# Reading a nanobody on the helices of a bAvd-like protein

We open on the starting design, a nanobody of 116 residues. Its target is a bAvd-like domain-containing protein from Gammaproteobacteria. Everything said here about structure or binding is computed, and nothing has been measured. Residues are numbered sequentially along each chain, not by an antibody scheme.

Target sequence: MSRQYRDAIISSEQMQIIKKFDTVVNYIYPIMQNAPRVHAVLRDKIINALFEQVDLFIKAGKSGQKSKLYLCDAGLANLRYLIRFATKSAQKIFTPRQHAVALTRISECGSMLNSWINKSK

Starting design: EVQLQASGGGLVQAGGSLRLSCAASRSISGFFGMGWYRQAPGKQRELVASIFLNGMIIYPDSVKGRFAISRDNAENTVYLQMNSLKPEDTAVYYCNTYVYKLGNFWGQGTQVTVSS

Co-folded model of the target and the binder:
């Protein structure tokens, strides 16, 4: 059994939550890349936060430590804050509908993360 | 810095195909996202396709099923296969990468013209 295949099996919760988080990236990334240049700093902060969230999920799956799962939860909270900020203060980066869709997809990841936390030691 | 060179554009009849290439000046194995954008005269630039480090791919509905993005880390190159081309696909196509904490880097455009 290859290391690649074994790693995927061992990290079942990691694989599932990253797959769900892909739906968050699929939604937010095109919206951010189409934002006007005046919002470049906020755009880059949100895109970097998406990348950082994936890194947190990978680290939590590899370590098995519950503290790493709480960092994942903090990362999702930060992402929700940034999206709310981009909806109101940056004017029209997200419409109210886009904001609601993004939050729903993030909440789905949050639910999976809560289940993972409850299963960890 | 990252330098990107886009090539492969041209004139093609509707229903035809083109393949775009984007060569990077350095290794792309660590880049978070690479992709293609297009801009028609008088319009805002729009995403056409992105491929991420983990293999995830994004297409907008306007090109889904017709365009395919791929990356070749050994050649530091990203490709866009464009099939079933329509006049509405006429634009300058730009390749781009997003580098964590450094932001976007853009190549020069390559013109794609689709005649009816």

The nanobody sits across a helical surface of the target. From CDR1, Phe32 rests on target Phe51. From CDR2, Phe52 covers Val25 and Tyr29, Met56 covers Asp22, Val25 and Asn26, and Ile58 covers Asn26 and Pro30. CDR3 reaches Asp44, Asn48 and Glu52 through Tyr98 and Tyr100, while the backbone of Lys101 hydrogen-bonds to Asn48 and Asn104 hydrogen-bonds to Gln33. In the framework, Tyr37 meets Gln33 and Leu47 meets Pro30, but Arg45 lies near two target residues of like charge, Arg37 and Arg43.

This design is our first reference. Each variant is compared with the reference of the moment and replaces it only if predicted to bind better.

## p.Phe52Tyr with p.Tyr100Phe

These two substitutions trade aromatic for aromatic. Phe52, in CDR2, lies on target Val25 and Tyr29. Tyr100, in CDR3, packs against Asn48, Phe51 and Glu52 and hydrogen-bonds to Glu52.

The variant is predicted to impair binding by a wide margin, so the reference stays. The model finds no reliable placement for it, leaving no new contacts to read. Phe100 lacks the hydroxyl that Tyr100 has, which may cost the Glu52 hydrogen bond, but the pair cannot be separated.

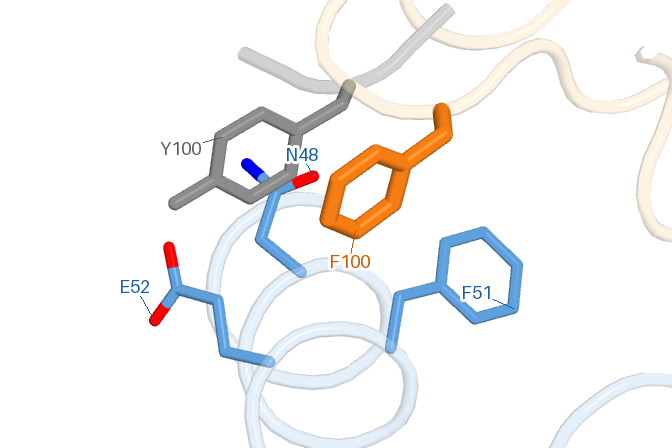
Close-up of p.Tyr100Phe with target residues Asn48, Phe51 and Glu52; the old side chain is gray, the new one orange and the target blue. Here and below, any dashes link polar atoms that lie close in one sampled model; a bond that most other predictions lack is treated as absent in the text.

## p.Ile57Leu with p.Tyr100Gly

Ile57, in CDR2, only grazes target Asn26. Tyr100 is the CDR3 residue on Asn48, Phe51 and Glu52, and glycine would leave it with no side chain at all.

A large loss is predicted, and the reference is kept. Again no trustworthy pose emerges. Removing an aromatic side chain from a contact site probably matters more than swapping one aliphatic residue for another at its edge, though this variant does not test them apart.

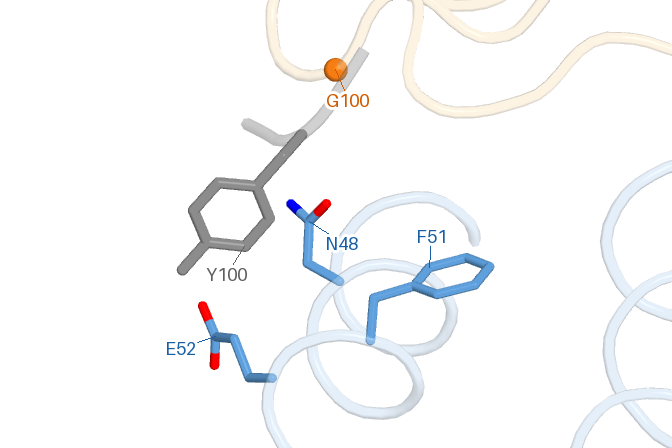
Close-up of p.Tyr100Gly with target residues Asn48, Phe51 and Glu52.

## p.Ile58Tyr with p.Gly103Ala

Ile58 closes CDR2 over target Asn26 and Pro30. Gly103, in CDR3, just reaches Asp44. Both substitutions add bulk, one a ring and the other a single methyl group.

The variant is predicted to impair binding severely, and the reference does not change. With no dependable pose, the contacts cannot say which substitution is at fault. Added size in a close-fitting interface is one plausible cause.

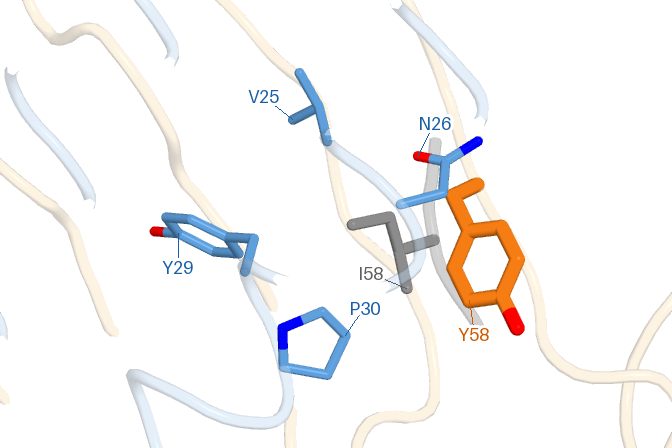
Close-up of p.Ile58Tyr with target residues Val25, Asn26, Tyr29 and Pro30.

## p.Asn54Ile with p.Tyr100Leu

Asn54, in CDR2, lightly touches target Asp22. Tyr100 keeps its packing on Asn48, Phe51 and Glu52 and its hydrogen bond to Glu52. Both substitutions bring in aliphatic side chains.

Binding is predicted to be impaired, plainly but not drastically, and the reference holds. Here the pose can be read. Ile54 now packs on Phe51, as does Phe52, while Leu100 has only a faint contact with Asn48. Tyr98 exchanges its hydrogen bonds to the Asp44 backbone and to Asn48 for one to Asp44, and the Lys101 backbone bond to Asn48 is gone. The new greasy contact seems not to repay the lost polar ones.

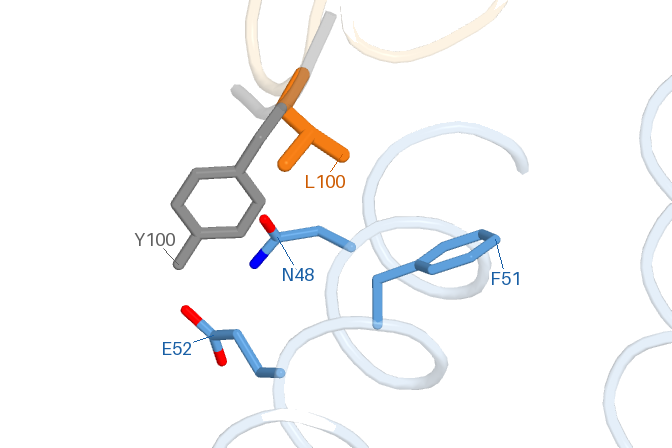
Close-up of p.Tyr100Leu with target residues Asn48, Phe51 and Glu52.

## p.Phe52Tyr with p.Ile58Tyr

Both substitutions fall in CDR2. Phe52 lies on target Val25 and Tyr29, and Ile58 on Asn26 and Pro30.

The variant is predicted to impair binding, a clear step down, so it is not carried forward. Tyr52 keeps its old contacts and adds Asn26, whereas Tyr58 keeps Pro30 but gives up Asn26. That is nearly an even trade, and the contacts do not explain the size of the loss.

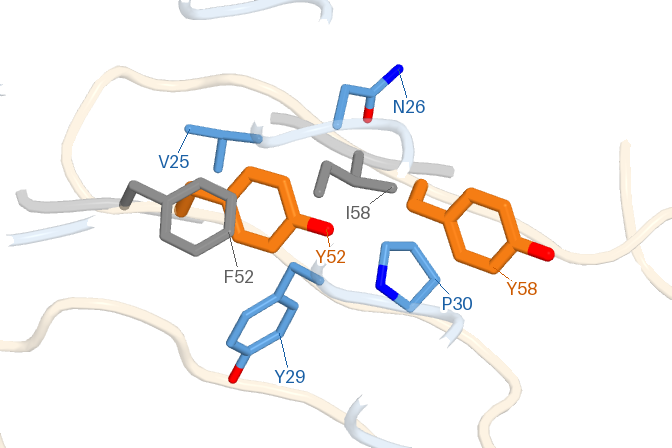
Close-up of p.Phe52Tyr and p.Ile58Tyr with target residues Val25, Asn26, Tyr29 and Pro30.

## p.Met56Asn with p.Asn96Trp

Met56 spreads over target Asp22, Val25 and Asn26. Asn96, at the start of CDR3, makes slight contact with Tyr29 and Gln33. One substitution turns a greasy residue polar, and the other turns a small polar residue into the largest aromatic.

A large impairment is predicted, and the reference remains. No reliable pose is available. Tryptophan's bulk may be hard to fit at position 96, but the loss cannot be assigned to either substitution.

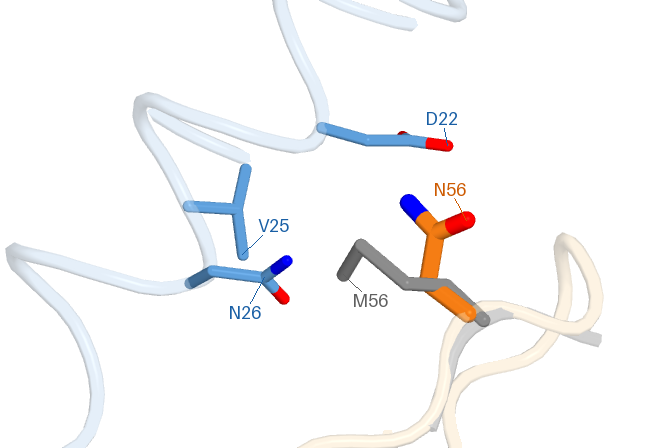
Close-up of p.Met56Asn, laid onto the earlier design's pose, with target residues Asp22, Val25 and Asn26.

## p.Gly33Ile with p.Phe52Val

Gly33, in CDR1, has no steady contact with the target. Phe52 rests on Val25 and Tyr29. One loop gains a side chain while the other gives up a ring for something smaller.

This variant is predicted to improve binding clearly, and it becomes the new reference. The pose shifts. Ile33 packs on Tyr29 and Phe51, while Val52 only skims Asn26. Elsewhere, the Arg45 backbone hydrogen-bonds to Asn34, Asn96 hydrogen-bonds to Tyr29 and Asn54 reaches Tyr5, but Ile58 loses Pro30. The likely gain is hydrophobic cover from CDR1, though the credit belongs to the pair.

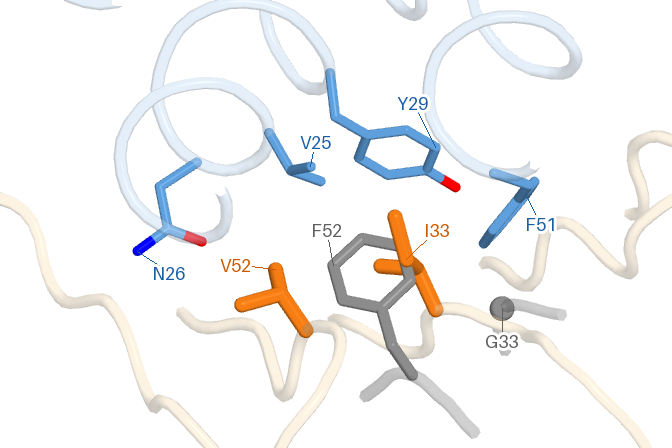
Close-up of p.Gly33Ile and p.Phe52Val with target residues Val25, Asn26, Tyr29 and Phe51.

## p.Asn96Ala with p.Tyr98Ser

Both residues are in CDR3. Asn96 now hydrogen-bonds to target Tyr29. Tyr98 packs among Tyr29, Asp44, Ile47, Asn48 and Phe51, and its side chain hydrogen-bonds to the Asp44 backbone and to Asn48.

The variant is predicted to impair binding by a large margin, so the reference stands. Its placement is unreliable. Alanine cannot make the side-chain hydrogen bond of Asn96, and serine is far too small to cover what Tyr98 covers. Either loss could contribute.

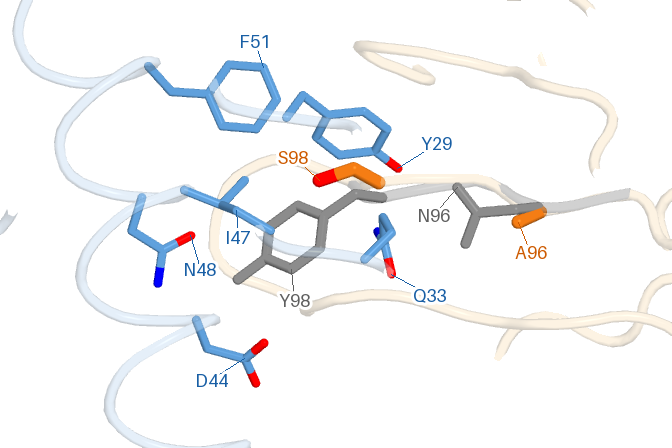
Close-up of p.Asn96Ala and p.Tyr98Ser, laid onto the earlier design's pose, with target residues Tyr29, Gln33, Asp44, Ile47, Asn48 and Phe51.

## p.Asn54Arg with p.Ile58Asn

We return to CDR2. In the reference, Asn54 packs on target Tyr5 and Ile58 on Asn26. The first substitution brings in a long, positively charged side chain, and the second replaces a greasy one with a polar one.

Binding is predicted to improve, again clearly, and this variant is the new reference. Arg54 packs on Ile18. Asn58 stays against Asn26 and adds a side-chain hydrogen bond to its backbone. Val52 now touches Asp22, and Met56 touches Thr23. A polar residue at 58 probably suits polar Asn26 better, but the two substitutions share the result.

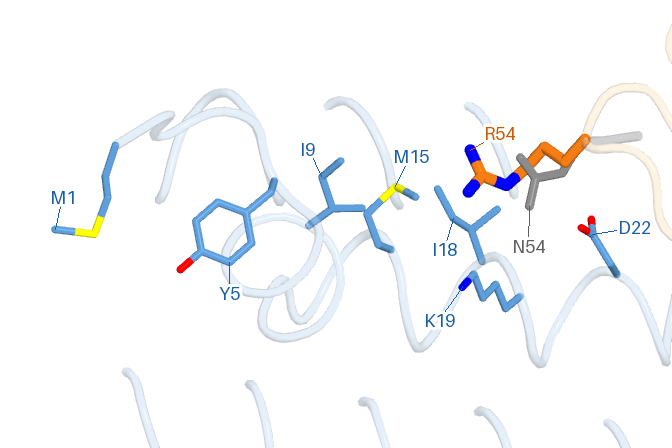
Close-up of p.Asn54Arg with target residues Met1, Tyr5, Ile9, Met15, Ile18, Lys19 and Asp22.

## p.Asn96Gly with p.Tyr98Leu

Asn96 packs on target Tyr29 and hydrogen-bonds to it. Tyr98 packs on Tyr29, Asp44, Ile47 and Asn48. Its side chain hydrogen-bonds to the Asp44 backbone and to Asn48, and its own backbone to Tyr29.

The prediction is a severe loss, and the reference is unchanged. There is no believable pose to inspect. Leucine keeps some greasy bulk at 98 but cannot hydrogen-bond through its side chain, and glycine offers none at 96, so polar contacts are probably lost at both.

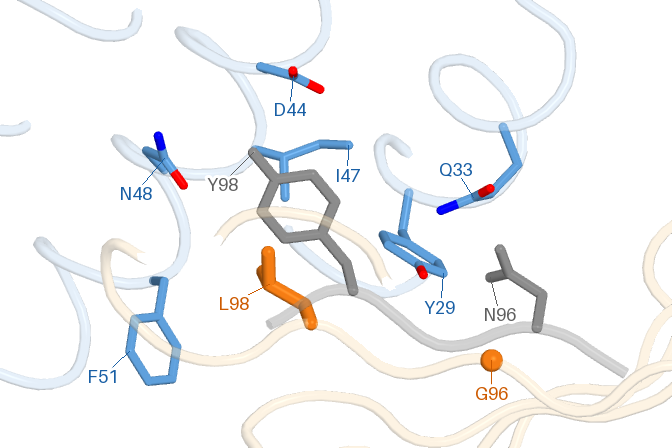
Close-up of p.Asn96Gly and p.Tyr98Leu with target residues Tyr29, Gln33, Asp44, Ile47, Asn48 and Phe51.

## p.Arg54Lys with p.Tyr100Gly

Arg54 packs on target Ile18, and lysine would keep its positive charge. Tyr100 still covers Asn48, Phe51 and Glu52 and hydrogen-bonds to Glu52.

The variant is predicted to impair binding, a plain loss, and the reference carries on. Lys54 finds no lasting partner, and Gly100 barely meets Asn48 and Phe51. Val52 lets go of Asp22, and the Lys101 backbone bond to Asn48 disappears. Missing side-chain contact at both positions is the simplest reading.

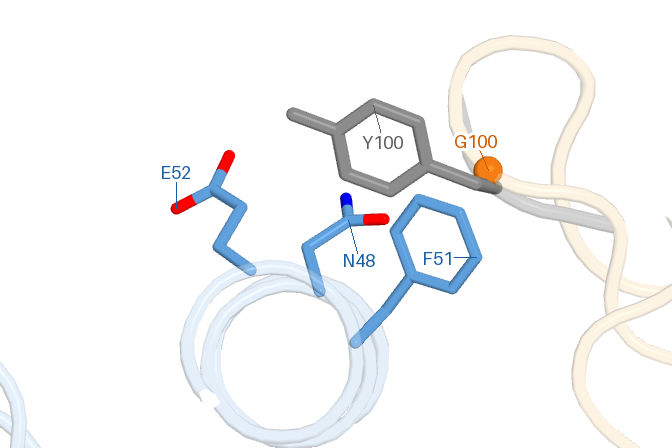
Close-up of p.Tyr100Gly with target residues Asn48, Phe51 and Glu52.

## p.Asn58Ile with p.Tyr98Pro

The first substitution restores the starting residue at 58, where Asn58 now packs on target Asn26 and hydrogen-bonds to its backbone. The second puts proline in place of Tyr98, with its packing on Tyr29, Asp44, Ile47 and Asn48 and its hydrogen bonds.

A large impairment is predicted, and the reference is retained. The model offers no secure placement. Isoleucine cannot supply the side-chain hydrogen bond of Asn58, nor proline those of Tyr98, and the two effects stay entangled.

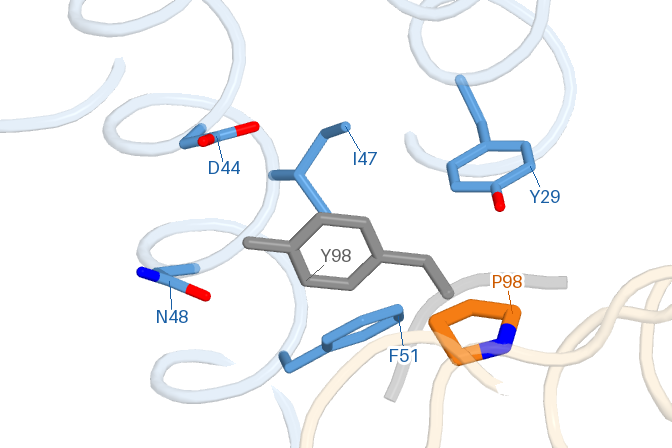
Close-up of p.Tyr98Pro with target residues Tyr29, Asp44, Ile47, Asn48 and Phe51.

## p.Arg54Trp with p.Tyr98Arg

Arg54 lies on target Ile18, and Tyr98 holds its place among Tyr29, Asp44, Ile47 and Asn48. In effect, an aromatic arrives in CDR2 as one leaves CDR3.

The variant is predicted to impair binding heavily, so the reference keeps its place. No pose can be trusted. Arginine at 98 is long enough to reach, but it has no aromatic ring and brings a charge beside greasy Ile47. That may be part of the problem.

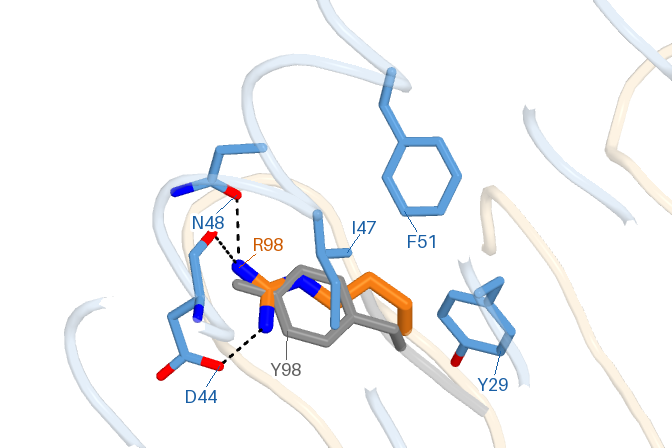
Close-up of p.Tyr98Arg with target residues Tyr29, Asp44, Ile47, Asn48 and Phe51.

## p.Asn96Tyr with p.Tyr98Arg

Here a tyrosine appears two positions before the one that is removed. Asn96 packs on and hydrogen-bonds to target Tyr29. Tyr98 spans Tyr29, Asp44, Ile47 and Asn48.

Again the predicted loss is large, and the reference remains in force. The placement is not credible enough to yield contacts. A tyrosine at 96 evidently does not make up for the one missing at 98, perhaps because its larger side chain does not fit where asparagine did.

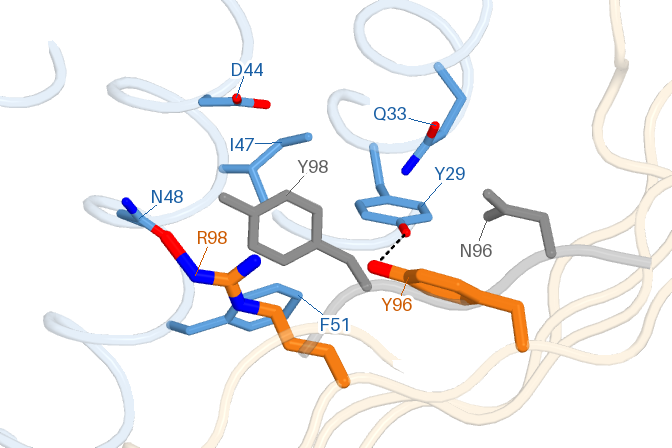
Close-up of p.Asn96Tyr and p.Tyr98Arg with target residues Tyr29, Gln33, Asp44, Ile47, Asn48 and Phe51.

## p.Ser50Tyr with p.Tyr98Arg

Ser50, in CDR2, is small and only brushes target Asn26. Tyr98 has the same broad contacts with Tyr29, Asp44, Ile47 and Asn48.

This variant is predicted to impair binding greatly, and the reference survives. No firm pose comes out. The loss of the tyrosine at 98 and the added bulk at 50 are both candidates, and nothing here separates them.

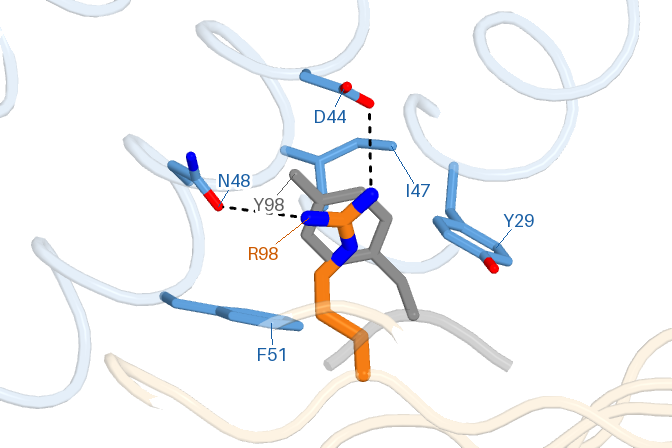
Close-up of p.Tyr98Arg with target residues Tyr29, Asp44, Ile47, Asn48 and Phe51.

## p.Arg54Lys with p.Tyr98Lys

Two lysines enter. Arg54 gives up its place on target Ile18, and Tyr98 gives up its packing and hydrogen bonds around Tyr29, Asp44, Ile47 and Asn48.

Binding is predicted to be strongly impaired, and the reference does not move. No dependable contacts can be described. Lysine at 98 could be drawn to the negative charge of Asp44, but that attraction seems unable to replace an aromatic side chain.

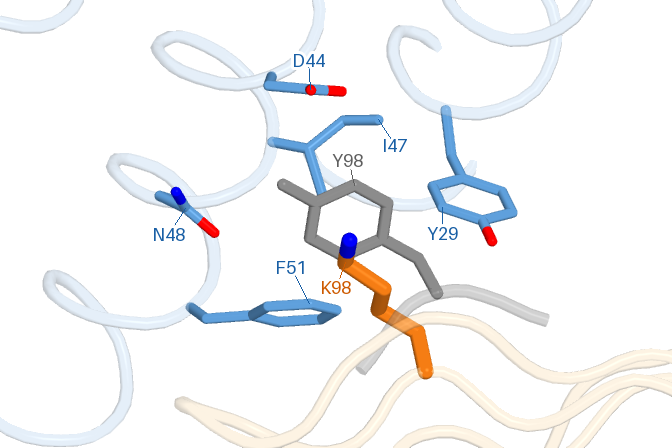
Close-up of p.Tyr98Lys with target residues Tyr29, Asp44, Ile47, Asn48 and Phe51.

## p.Met56Ser with p.Asn104Ser

Met56 packs on target Asp22 and Thr23. Asn104, late in CDR3, hydrogen-bonds to Gln33 and packs on Arg43. Serine is smaller than either.

Predicted binding is essentially unchanged, and the reference is kept. Ser56 still touches Asp22 but not Thr23, and Ser104 keeps the Gln33 hydrogen bond without the Arg43 contact. Phe32 gains Val54, and Ser50 gains a hydrogen bond to Asn26. Small losses and small gains may simply cancel.

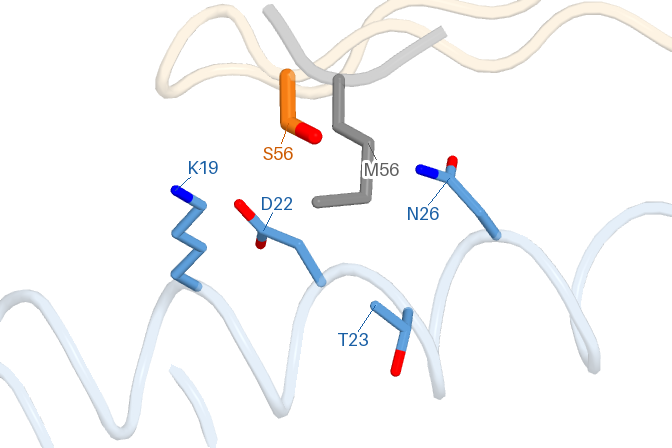
Close-up of p.Met56Ser with target residues Lys19, Asp22, Thr23 and Asn26.

## p.Val52Asn with p.Met56Asn

Both substitutions put asparagine into CDR2. Val52 packs on target Asp22, and Met56 on Asp22 and Thr23.

The variant is predicted to improve binding clearly, and it becomes the reference. Asn52 hydrogen-bonds to Asp22. Asn56 packs on Asp22 and hydrogen-bonds to Asn26. Phe32 also gains Ile47, and Asn96 a hydrogen bond to Gln33. Polar side chains probably suit Asp22 and Asn26 better than greasy ones, with the credit shared.

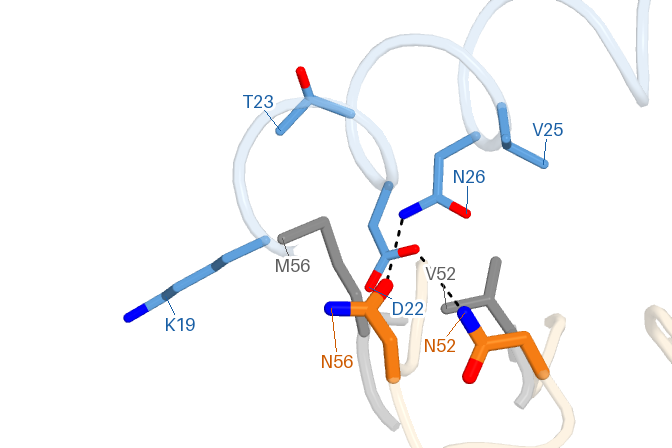
Close-up of p.Val52Asn and p.Met56Asn with target residues Lys19, Asp22, Thr23, Val25 and Asn26.

## Where the design ends up

This last reference is the best design overall, and it is predicted to bind far better than the start. It differs by p.Gly33Ile, p.Phe52Asn, p.Asn54Arg, p.Met56Asn and p.Ile58Asn.

Final design: EVQLQASGGGLVQAGGSLRLSCAASRSISGFFIMGWYRQAPGKQRELVASINLRGNINYPDSVKGRFAISRDNAENTVYLQMNSLKPEDTAVYYCNTYVYKLGNFWGQGTQVTVSS

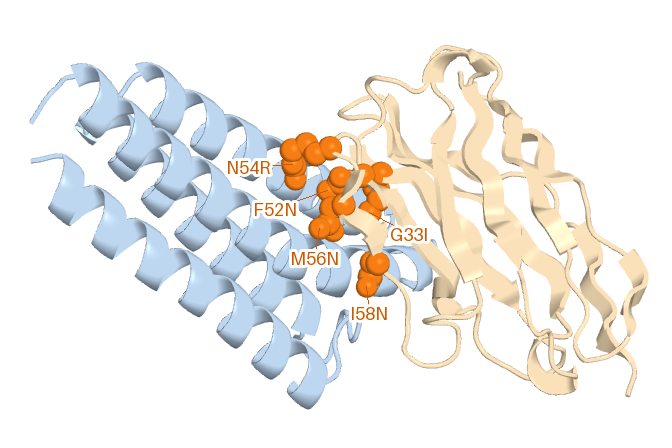
The whole final complex, with the target pale blue, the binder pale orange and the side chains that differ from the start shown as orange spheres.

## What this target wants from a binder

The predictions favor a polar CDR2 over target Asp22 and Asn26. Asparagine at 52, 56 and 58 hydrogen-bonds there, and Arg54 packs on Ile18 and forms a salt bridge with Asp22. Tyrosine at 52 or 58 appears only in variants that lose. Asparagine at 56 belongs to one losing pair and one winning pair, so its value seems to depend on its surroundings or its partner.

They also favor greasy cover from CDR1, where Ile33 meets Tyr29 and Phe32 meets Val25, Ile47, Leu50 and Phe51.

In CDR3, the predictions favor keeping Tyr98 and Tyr100, aromatic residues that can also hydrogen-bond. Serine, leucine, proline, arginine and lysine at 98 all come with large predicted losses. Phenylalanine, leucine and glycine at 100 also come with losses. Asn96 looks best left alone, since neither smaller nor larger replacements succeed. Position 104 seems more tolerant, as serine keeps the hydrogen bond to Gln33.

One doubt runs through all of this: every variant carries two substitutions, so these are patterns across pairs, not isolated effects. What the predictions advise against is stripping the tyrosines from CDR3, crowding position 96, or relying on positive charge to replace Tyr98.